# Antibody edits against a HicA family toxin

The target was an addiction module toxin of the HicA family, from the Parcubacteria group.

Target sequence, possibly a single domain: MSPKQKLLNARELTSLAKQVGFVLSRQKGSHMIFYHATGTRLTIPDHGSKPLHPKIVKRILKDIDDATTP

Starting antibody Fv, numbered sequentially along each chain: VH: QVHLVQSGSELKKPGASVKVSCKASGYLENIDGLKWVRQAPGQGLEWMGWIIPNLGMLAYAQGFTGRFVFSLDTSVDTAFLEISSLKTEDTGIYYCATEDDDDDDDDDDEEEIKEVWGRGTLVTVSS VL: QSVLTQPPSASGTPGQSVNISCSGSSSNIKRHSVYWYQQLPGTAPKLLIYRDDERPSGVPDRFSGSKSDTSASLAISGLRSEDEADYYCATKQKGLAHILFGGGTKLTVL

Folding the sequences together gives this model.
Amino acid sequence: MSPKQKLLNARELTSLAKQVGFVLSRQKGSHMIFYHATGTRLTIPDHGSKPLHPKIVKRILKDIDDATTP
Amino acid sequence: QVHLVQSGSELKKPGASVKVSCKASGYLENIDGLKWVRQAPGQGLEWMGWIIPNLGMLAYAQGFTGRFVFSLDTSVDTAFLEISSLKTEDTGIYYCATEDDDDDDDDDDEEEIKEVWGRGTLVTVSS
Amino acid sequence: QSVLTQPPSASGTPGQSVNISCSGSSSNIKRHSVYWYQQLPGTAPKLLIYRDDERPSGVPDRFSGSKSDTSASLAISGLRSEDEADYYCATKQKGLAHILFGGGTKLTVL
């Protein structure tokens, strides 16, 4: 990861998650809950095109990586 | 908050079958994920596998891919574990448990996970 | 298969502290989150610690978790008689991925 955090929003993160096989299971309030066939759970706060806090983006990207890396 | 009510104790002979139930207090499709855990008498916990009711996805842990079957009946909001060709080593307590997002605040982006466990179903297999 | 090793027993006196260890490997504890469960006699397991060191609501802060490389530890301070239970470490990816349980530690409060 570069020294500067990417400005990613929920729409972009959802696209990335779907590309690697996450399926939306349900929405609870603003939280979209996804599962991968590996059983990995992913939660993305749905704020549309508004950028998410870098800490949250980092966590989501780690969860995506965990699902695709044995 | 969801509650899981498991069926009562079972006494079976080797070779029989058993079907253990895990009824959700709300709609089963509102439960994110459900797992099954076995505990033999005086032994530790053993993960058996998982099911995602809303997606109909499931998987079995290694060692549980044969005689063990997970299923759902959404008309009664109940998950089931069926064990066929029972052996004495199947004796134990069988738990169902959920994982759920416990965040009630729509503006809070932090994820908070809560687990809810059933009280367990004792299955005794003896001749 | 990977194994999580816990001491089979631990003990302490009321008011003291105890640590329960969980030894694993680079393929489990180092890579994945560590969870701790309490099982009181005759009851279902209860989640005490998730994501290495976080407590669910309702778990007192005298229970704390830590992790270093391939080992994890559960610390219980201010021991009480009601802490007498079995304690299990576990590792898993977030969600329903493969869950590996330790063998458990029986804690006695004398």
């Amino acid at each position: 990861m570069s020294p500067k955090q990417k400005l990613l929003n929920a729409r972009e993160l959802t696209s990335l998650a779907k590309q690697v096989g996450f399926v939306l299971s349900r929405q609870k309030g603003s939280h979209m809950i996804f599962y991968h066939a590996t059983g990995t759970r992913l939660t993305i706060p749905d704020h549309g095109s508004k950028p998410l806090h870098p800490k949250i983006v980092k966590r989501i990207l780690k969860d995506i990586d965990d699902a695709t890396t044995p | 908050q969801v509650h899981l009510v498991q069926s009562g104790s079972e006494l079976k002979k080797p070779g029989a079958s058993v079907k253990v139930s895990c009824k959700a207090s709300g709609y089963l499709e509102n439960i994110d994920g459900l797992k099954w855990v076995r505990q033999a008498p005086g032994q530790g916990l053993e993960w058996m596998g998982w099911i995602i009711p809303n997606l109909g996805m499931l998987a079995y842990a290694q060692g549980f891919t044969g005689r063990f079957v997970f299923s759902l009946d959404t008309s009664v909001d109940t998950a089931f574990l069926e064990i066929s060709s029972l052996k004495t080593e199947d004796t134990g307590i069988y738990y169902c448990a959920t994982e759920d997002d416990d965040d009630d605040d729509d503006d809070d982006d932090e994820e908070e996970i809560k687990e809810v466990w059933g009280r367990g179903t004792l299955v005794t297999v003896s001749s | 298969q990977s194994v999580l090793t816990q001491p089979p027993s631990a003990s302490g006196t009321p008011g003291q502290s105890v640590n329960i260890s969980c030894s694993g490997s680079s393929s489990n504890i180092k890579r994945h989150s560590v969870y701790w469960y309490q099982q009181l006699p005759g009851t279902a397991p209860k989640l005490l610690i998730y994501r290495d060191d976080e407590r669910p609501s309702g778990v007192p802060d005298r229970f704390s978790g830590s992790k270093s490389d391939t080992s994890a530890s559960l610390a219980i301070s201010g021991l009480r008689s009601e802490d007498e239970a079995d304690y299990y470490c576990a590792t898993k990816q977030k969600g329903l991925a493969h869950i590996l349980f330790g063998g458990g530690t029986k804690l006695t409060v004398l």

All structures and binding outcomes here were predicted by computation, and none was measured in an assay.

## Round 1: heavy glutamate 111 to leucine

In CDR-H3, heavy Glu111 formed a salt bridge with target Arg41 and a hydrogen bond with Thr43, but lay near the like-charged Asp63. With leucine, the design was more likely to bind, by the model, and became the parent for further edits. Leu111 packed against target Thr43, Pro45, Ile56 and Ile60. In this setting, covering that largely nonpolar patch and easing the repulsion may have outweighed the lost salt bridge.

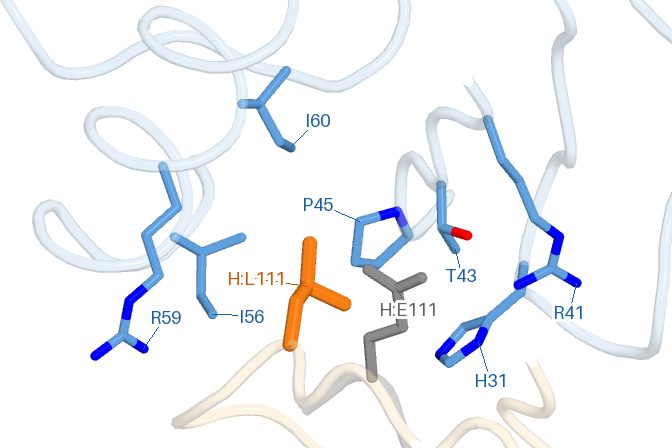
Heavy glutamate 111 (gray) to leucine (orange), with target residues including Arg41, Thr43, Pro45, Ile56 and Ile60 in blue. These views use one predicted model apiece and draw its polar contacts as dashes; some don't hold up in repeat predictions, and the text doesn't count them.

## Round 2: light arginine 31 to serine and aspartate 52 to tyrosine

Light Arg31 (CDR-L1) paired with target Asp65 and hydrogen-bonded to Thr68, while light Asp52 (CDR-L2) paired with target Lys62. The model rated the variant less likely to bind than the parent. Ser31 touched only target Thr69, and Tyr52 rested against Lys62. Both salt bridges to the target's helix were gone, and either loss could have mattered.

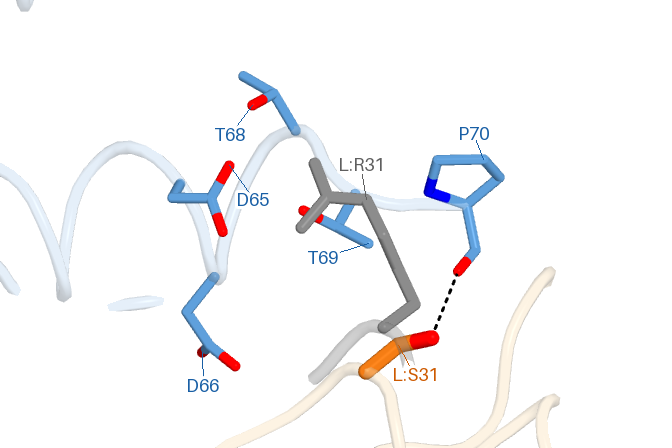
Light arginine 31 to serine, near target Asp65, Thr68 and Thr69.

## Round 3: heavy leucine 111 to proline

Heavy Leu111 covered the patch from target Thr43 to Ile60. Proline made predicted binding less likely, so leucine stayed. Pro111 reached only target His31 and Thr43, and its ring may have constrained the loop unfavorably.

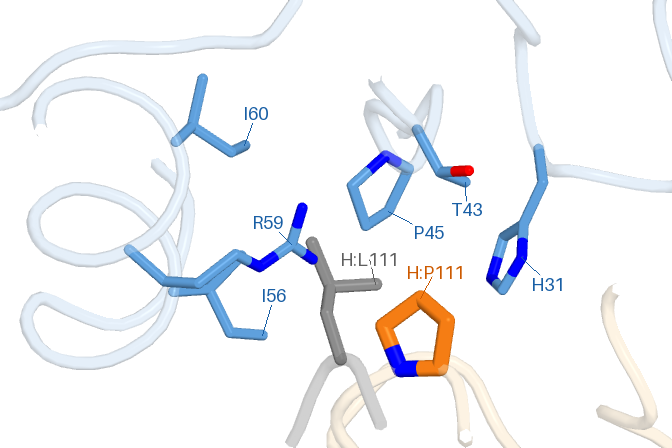
Heavy leucine 111 to proline, near target His31, Thr43 and Ile56.

## Round 4: heavy glutamate 99 to aspartate and light arginine 51 to histidine

Heavy Glu99 (CDR-H3) lay against target Arg41. Light Arg51 (CDR-L2) paired with target Asp63 and touched Lys62 and the like-charged Arg59. This pair was less likely to bind, by the model, and was dropped. Asp99 kept its contact, while His51 made a hydrogen bond to target Asp63 in place of the salt bridge. Light Arg31 also lost its bridge to target Asp65, so weaker charge pairing was a plausible cause.

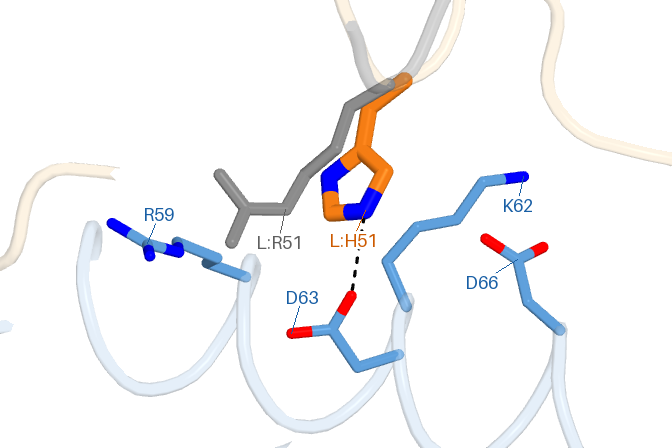
Light arginine 51 to histidine, near target Arg59, Lys62 and Asp63.

## Round 5: light serine 33 to valine and glycine 95 to valine

Light Ser33 (CDR-L1) bonded through its backbone to target Asp66, and light Gly95 (CDR-L3) had no lasting contact. The modelled likelihood of binding fell, leaving the parent in place. Val33 added packing on target Lys62 and Asp66, and Val95 stayed out of contact. Light Arg31 lost its salt bridge to target Asp65 and its bond to Thr68, perhaps because a branched residue shifted the loops.

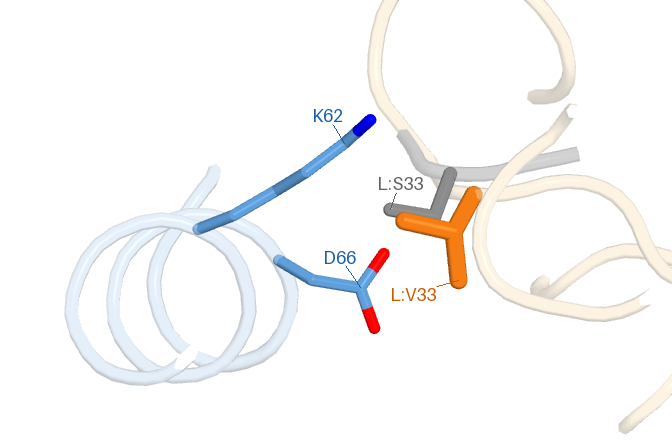
Light serine 33 to valine, beside target Lys62 and Asp66.

## Round 6: heavy aspartate 100 to glutamate and light serine 33 to tyrosine

Heavy Asp100 (CDR-H3) had no stable contact, and light Ser33 offered only its backbone bond to target Asp66. The model judged the result more likely to bind, and both edits were carried forward. Glu100 merely grazed target Arg41. Tyr33 lay along target Lys62, Asp63 and Asp66 and hydrogen-bonded to Asp63, while light CDR-L3 gained contacts with target Thr40 and Thr69. Tyrosine's broad ring and polar tip plausibly suited this charged helix, though the edit was not tested alone.

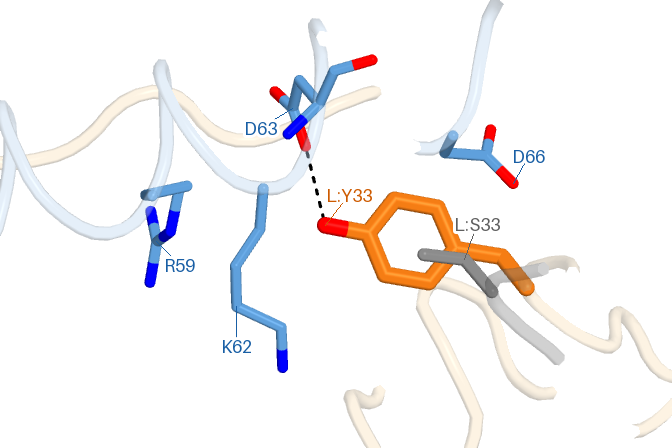
Light serine 33 to tyrosine, beside target Lys62, Asp63 and Asp66.

## Round 7: heavy aspartate 32 to isoleucine and glycine 33 to arginine

In CDR-H1, heavy Asp32 formed salt bridges with target Arg26 and Arg41 and a hydrogen bond with Tyr35, which heavy Gly33 only brushed. Binding became far less likely in the model, and neither edit was kept. Ile32 retained only packing, while Arg33 met target Tyr35 and the Gly39 backbone. Removing an acid and adding a base probably clashed with these arginine-bearing strands.

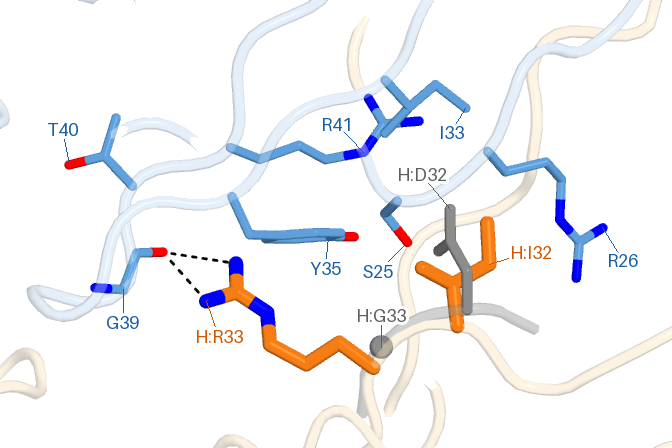
Heavy aspartate 32 to isoleucine and glycine 33 to arginine, near target Arg26, Tyr35 and Arg41.

## Round 8: heavy asparagine 30 to aspartate and light leucine 96 to serine

Heavy Asn30 (CDR-H1) and light Leu96 (CDR-L3) bonded through their backbones to target Arg26 and Thr69, respectively. The variant was less likely to bind than the parent, according to the model. Asp30 kept its bond, but Ser96 lost contact, and light Lys92 and Lys94 slipped off target Thr69 and Pro70. A looser hold on the target's tail may have been responsible.

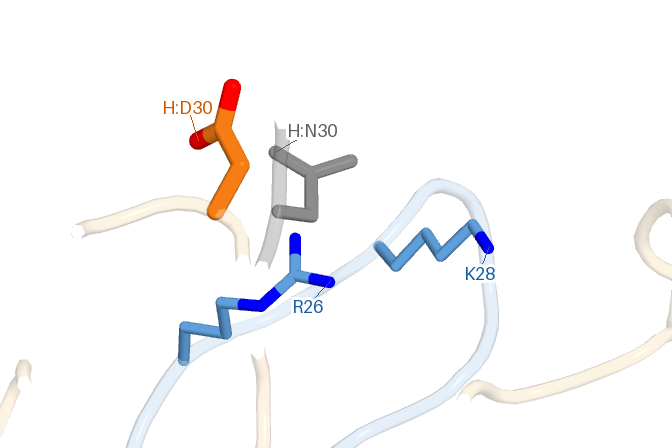
Heavy asparagine 30 to aspartate, near target Arg26 and Lys28.

## Round 9: heavy aspartate 108 to glutamine and light lysine 94 to asparagine

Heavy Asp108 (CDR-H3) touched target Pro45 and hydrogen-bonded to His47, and light Lys94 (CDR-L3) touched target Pro70. Together the edits made binding more likely, by the model, giving a new parent. Gln108 packed on target His47, and Asn94 on Thr69 and Pro70. Light Gly95 gained a backbone bond to target Pro70, and heavy Asp101 paired with target Arg26, although heavy Asp32 lost its bridge to target Arg41. A closer fit to the tail may have helped, but neither edit was isolated.

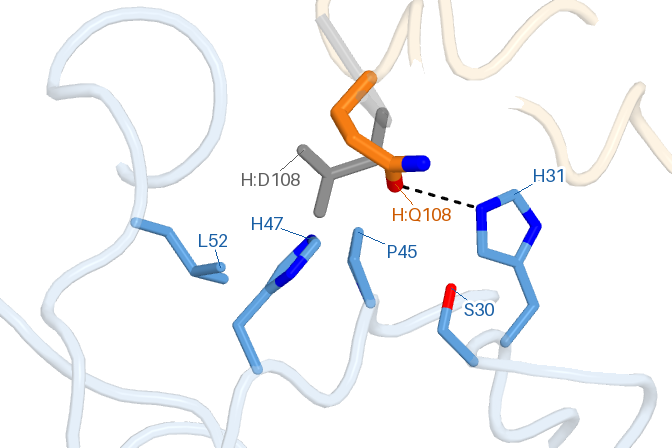
Heavy aspartate 108 to glutamine, near target Pro45 and His47.

## Round 10: light arginine 31 to tyrosine and tyrosine 33 to proline

Light Arg31 held target Asp65 and Thr68, while light Tyr33 spanned target Lys62, Asp63 and Asp66. The model found this design much less likely to bind, and it was discarded. Tyr31 made just a backbone bond to target Lys62, and Pro33, which has no backbone hydrogen to donate, hardly reached Asp66. Losing most of CDR-L1's hold on the helix probably explained the drop.

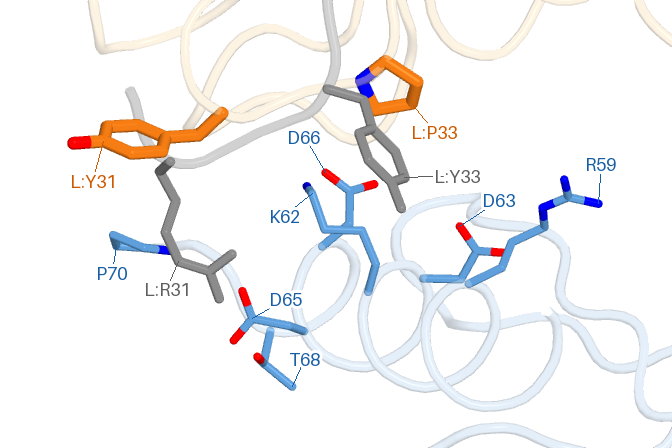
Light arginine 31 to tyrosine and tyrosine 33 to proline, near target Lys62, Asp63, Asp65 and Asp66.

## Round 11: heavy glutamate 29 to arginine and leucine 111 to isoleucine

Heavy Glu29 (CDR-H1) paired with target Lys28, and heavy Leu111 occupied the nonpolar patch. The variant was about as likely to bind, by the model, so the parent stood. Arg29 lost contact, and Ile111 touched only target His31 and Thr43. New contacts from heavy Asp32 to target Arg41 and heavy Asp101 to target Thr43 may have compensated. Proline had made the same contacts at 111, so reduced packing alone probably did not explain its cost.

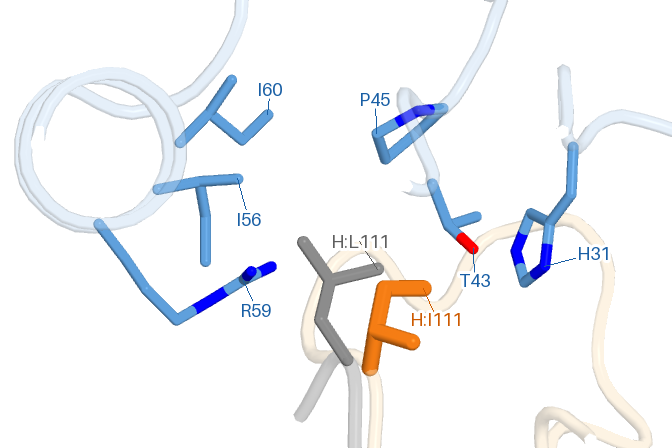
Heavy leucine 111 to isoleucine, near target His31, Thr43 and Ile56.

## Round 12: heavy aspartate 32 to tyrosine and light glycine 95 to arginine

Heavy Asp32 engaged target Arg26 and Tyr35, and light Gly95 bonded backbone to backbone with target Thr69 and Pro70. The predicted likelihood of binding dropped sharply, and the pair was set aside. Tyr32 only packed on target Arg26, while Arg95 lost the tail. Either the missing acid or the loss of glycine's flexibility could have been the cause.

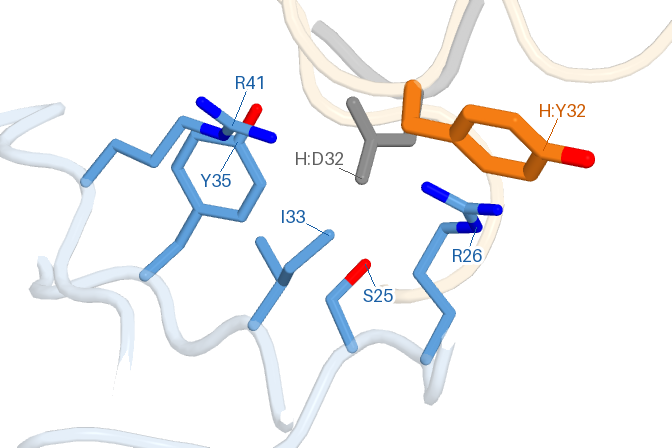
Heavy aspartate 32 to tyrosine, near target Arg26, Tyr35 and Arg41.

## Round 13: heavy glutamate 29 to aspartate

Heavy Glu29 formed a salt bridge with target Lys28. Shortening it left the modelled likelihood of binding essentially unchanged, and glutamate remained. Asp29 only brushed target Arg26, again suggesting that the Lys28 bridge was dispensable.

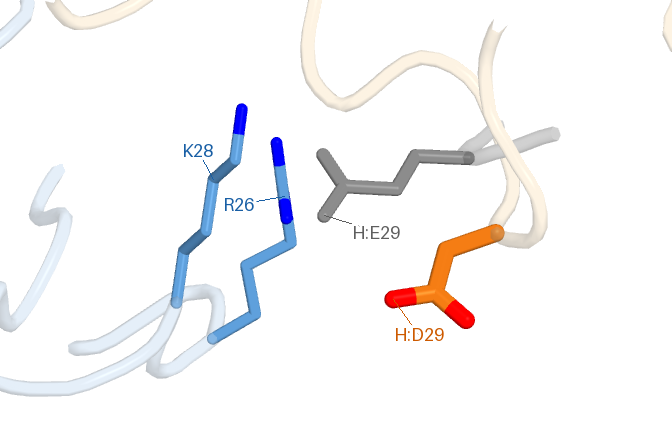
Heavy glutamate 29 to aspartate, near target Arg26 and Lys28.

## Round 14: heavy isoleucine 52 to serine

Heavy Ile52 (CDR-H2) packed against target Tyr35. Serine was neither more nor less likely to bind, by the model, and was not adopted. It made no lasting contact, but heavy Asp32 gained packing on target Ser25 and Ile33 and a bridge to Arg41, possibly offsetting the loss.

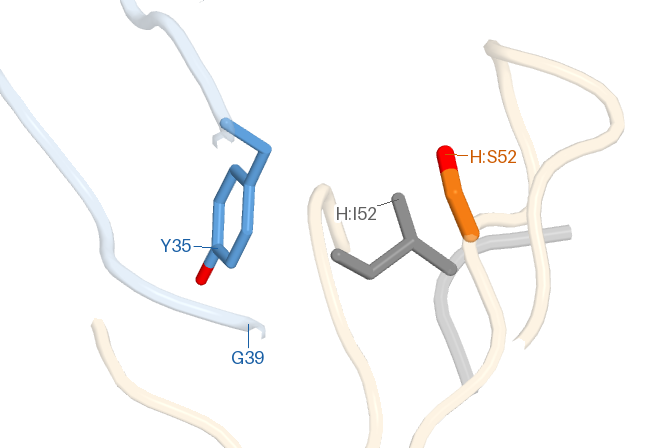
Heavy isoleucine 52 to serine, near target Tyr35 and Gly39.

## Round 15: light lysine 92 to threonine

Light Lys92 (CDR-L3) paired with target Asp66, hydrogen-bonded to Thr40 and touched Thr69. This single edit left the design far less likely to bind in the model, so lysine stayed. Thr92 scarcely reached target Asp66, and light Arg31 lost target Asp65 as well. Lysine's length and charge apparently anchored the light chain at the acidic end of the helix.

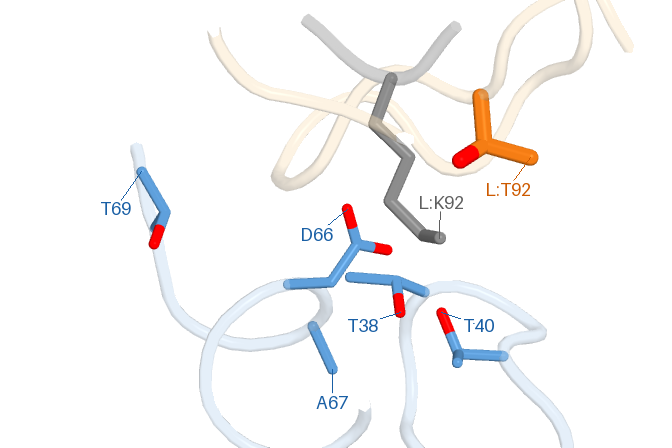
Light lysine 92 to threonine, near target Thr40, Asp66 and Thr69.

## Round 16: heavy asparagine 54 to lysine and light leucine 96 to serine

Heavy Asn54 (CDR-H2) bonded to the side chain and backbone of target Ser25, and light Leu96 to target Thr69. The model saw little change in the likelihood of binding, and the parent was retained. Lys54 kept the bond to the Ser25 backbone. Unlike in round 8, Ser96 held its backbone bond to Thr69, suggesting that loop position mattered more than this side chain.

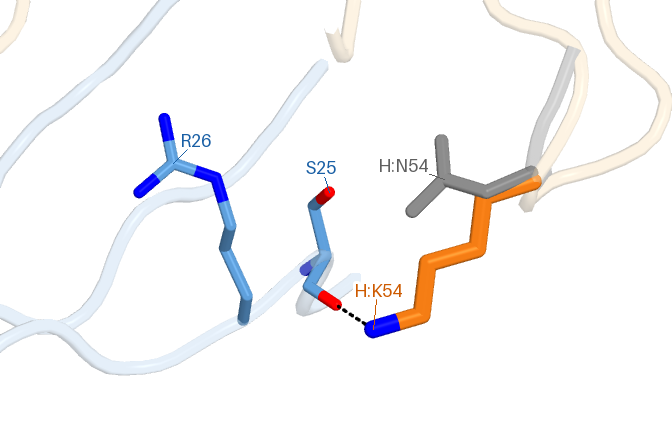
Heavy asparagine 54 to lysine, near target Ser25 and Arg26.

## Round 17: heavy leucine 111 to glutamate

This edit reversed round 1, removing heavy Leu111 from target Thr43, Pro45, Ile56 and Ile60. By the model, binding was about equally likely, and leucine was kept. Glu111 recovered its salt bridge to target Arg41 and its bond to Thr43, this time with no close approach to Asp63. Leucine's earlier advantage therefore seemed to depend on the surrounding interface.

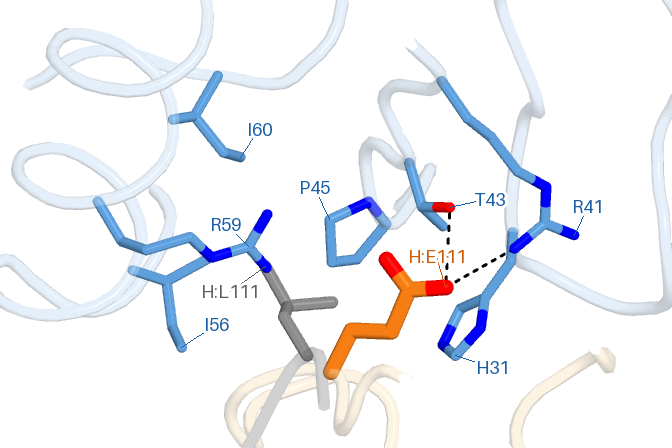
Heavy leucine 111 to glutamate, near target Arg41, Thr43 and Ile56.

## Round 18: heavy leucine 55 to glutamine and light arginine 31 to glutamine

Heavy Leu55 (CDR-H2) packed on target Val23, Ser25 and Tyr35, and light Arg31 held target Asp65 and Thr68. The variant was much less likely to bind, by the model, and was rejected. Gln55 lost target Tyr35 but bonded to the Leu24 backbone. Gln31 only skimmed target Asp66 and Pro70, and several light-chain contacts with Thr69 vanished. Losing the arginine was the likelier cause, though the edits were not separated.

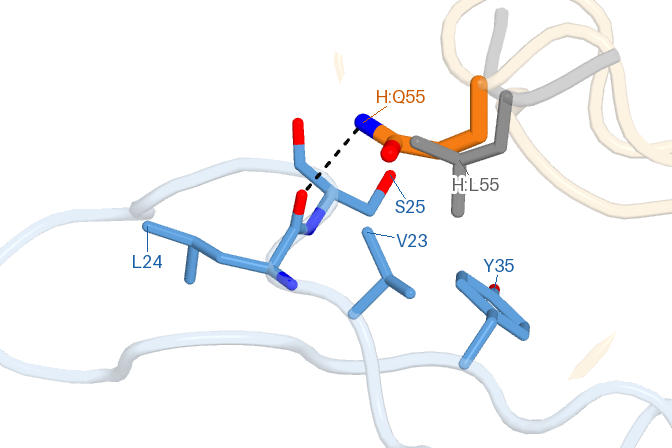
Heavy leucine 55 to glutamine, near target Val23, Leu24, Ser25 and Tyr35.

## The best design

The round 9 design was best overall, with a confidently predicted interface, and was far more likely to bind than the start, by the model. It carried heavy Glu100, Gln108 and Leu111, and light Tyr33 and Asn94.

Final sequence: VH: QVHLVQSGSELKKPGASVKVSCKASGYLENIDGLKWVRQAPGQGLEWMGWIIPNLGMLAYAQGFTGRFVFSLDTSVDTAFLEISSLKTEDTGIYYCATEEDDDDDDDQDELEIKEVWGRGTLVTVSS VL: QSVLTQPPSASGTPGQSVNISCSGSSSNIKRHYVYWYQQLPGTAPKLLIYRDDERPSGVPDRFSGSKSDTSASLAISGLRSEDEADYYCATKQNGLAHILFGGGTKLTVL

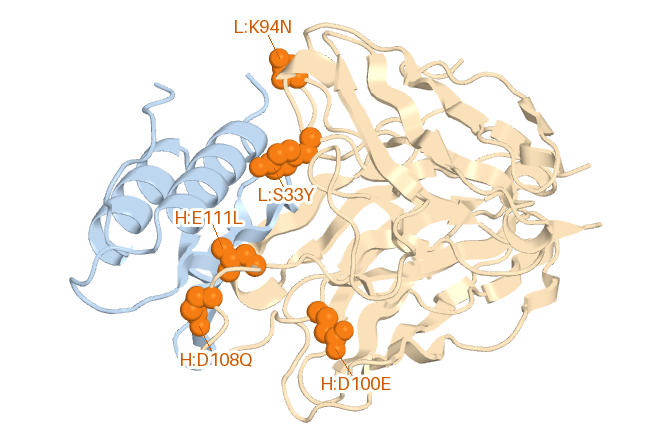
The whole final complex, with the target in pale blue, the binder in pale orange and side chains that differ from the start as orange spheres.

## What this target wants

The predictions favored long, basic side chains facing the acidic end of the target's helix. Light Lys92 against target Asp66 had the clearest support, from a single edit. Light Arg31 against target Asp65 and light Arg51 against target Asp63 also appeared valuable, and light Tyr33 suited the same helix, though all three were changed only in pairs. Light Gly95 and its neighbors held the target's tail largely through backbone bonds.

On the target's strands, the predictions favored an acid at heavy 32, facing target Arg26 and Tyr35. Heavy 111 accepted leucine, isoleucine or glutamate in the later parent, and heavy 29, 52 and 54 tolerated the changes tried.

The changes to avoid, by the model, were removing those key charges, placing proline at heavy 111 or light 33, and enlarging light Gly95, with the last two seen only alongside other edits.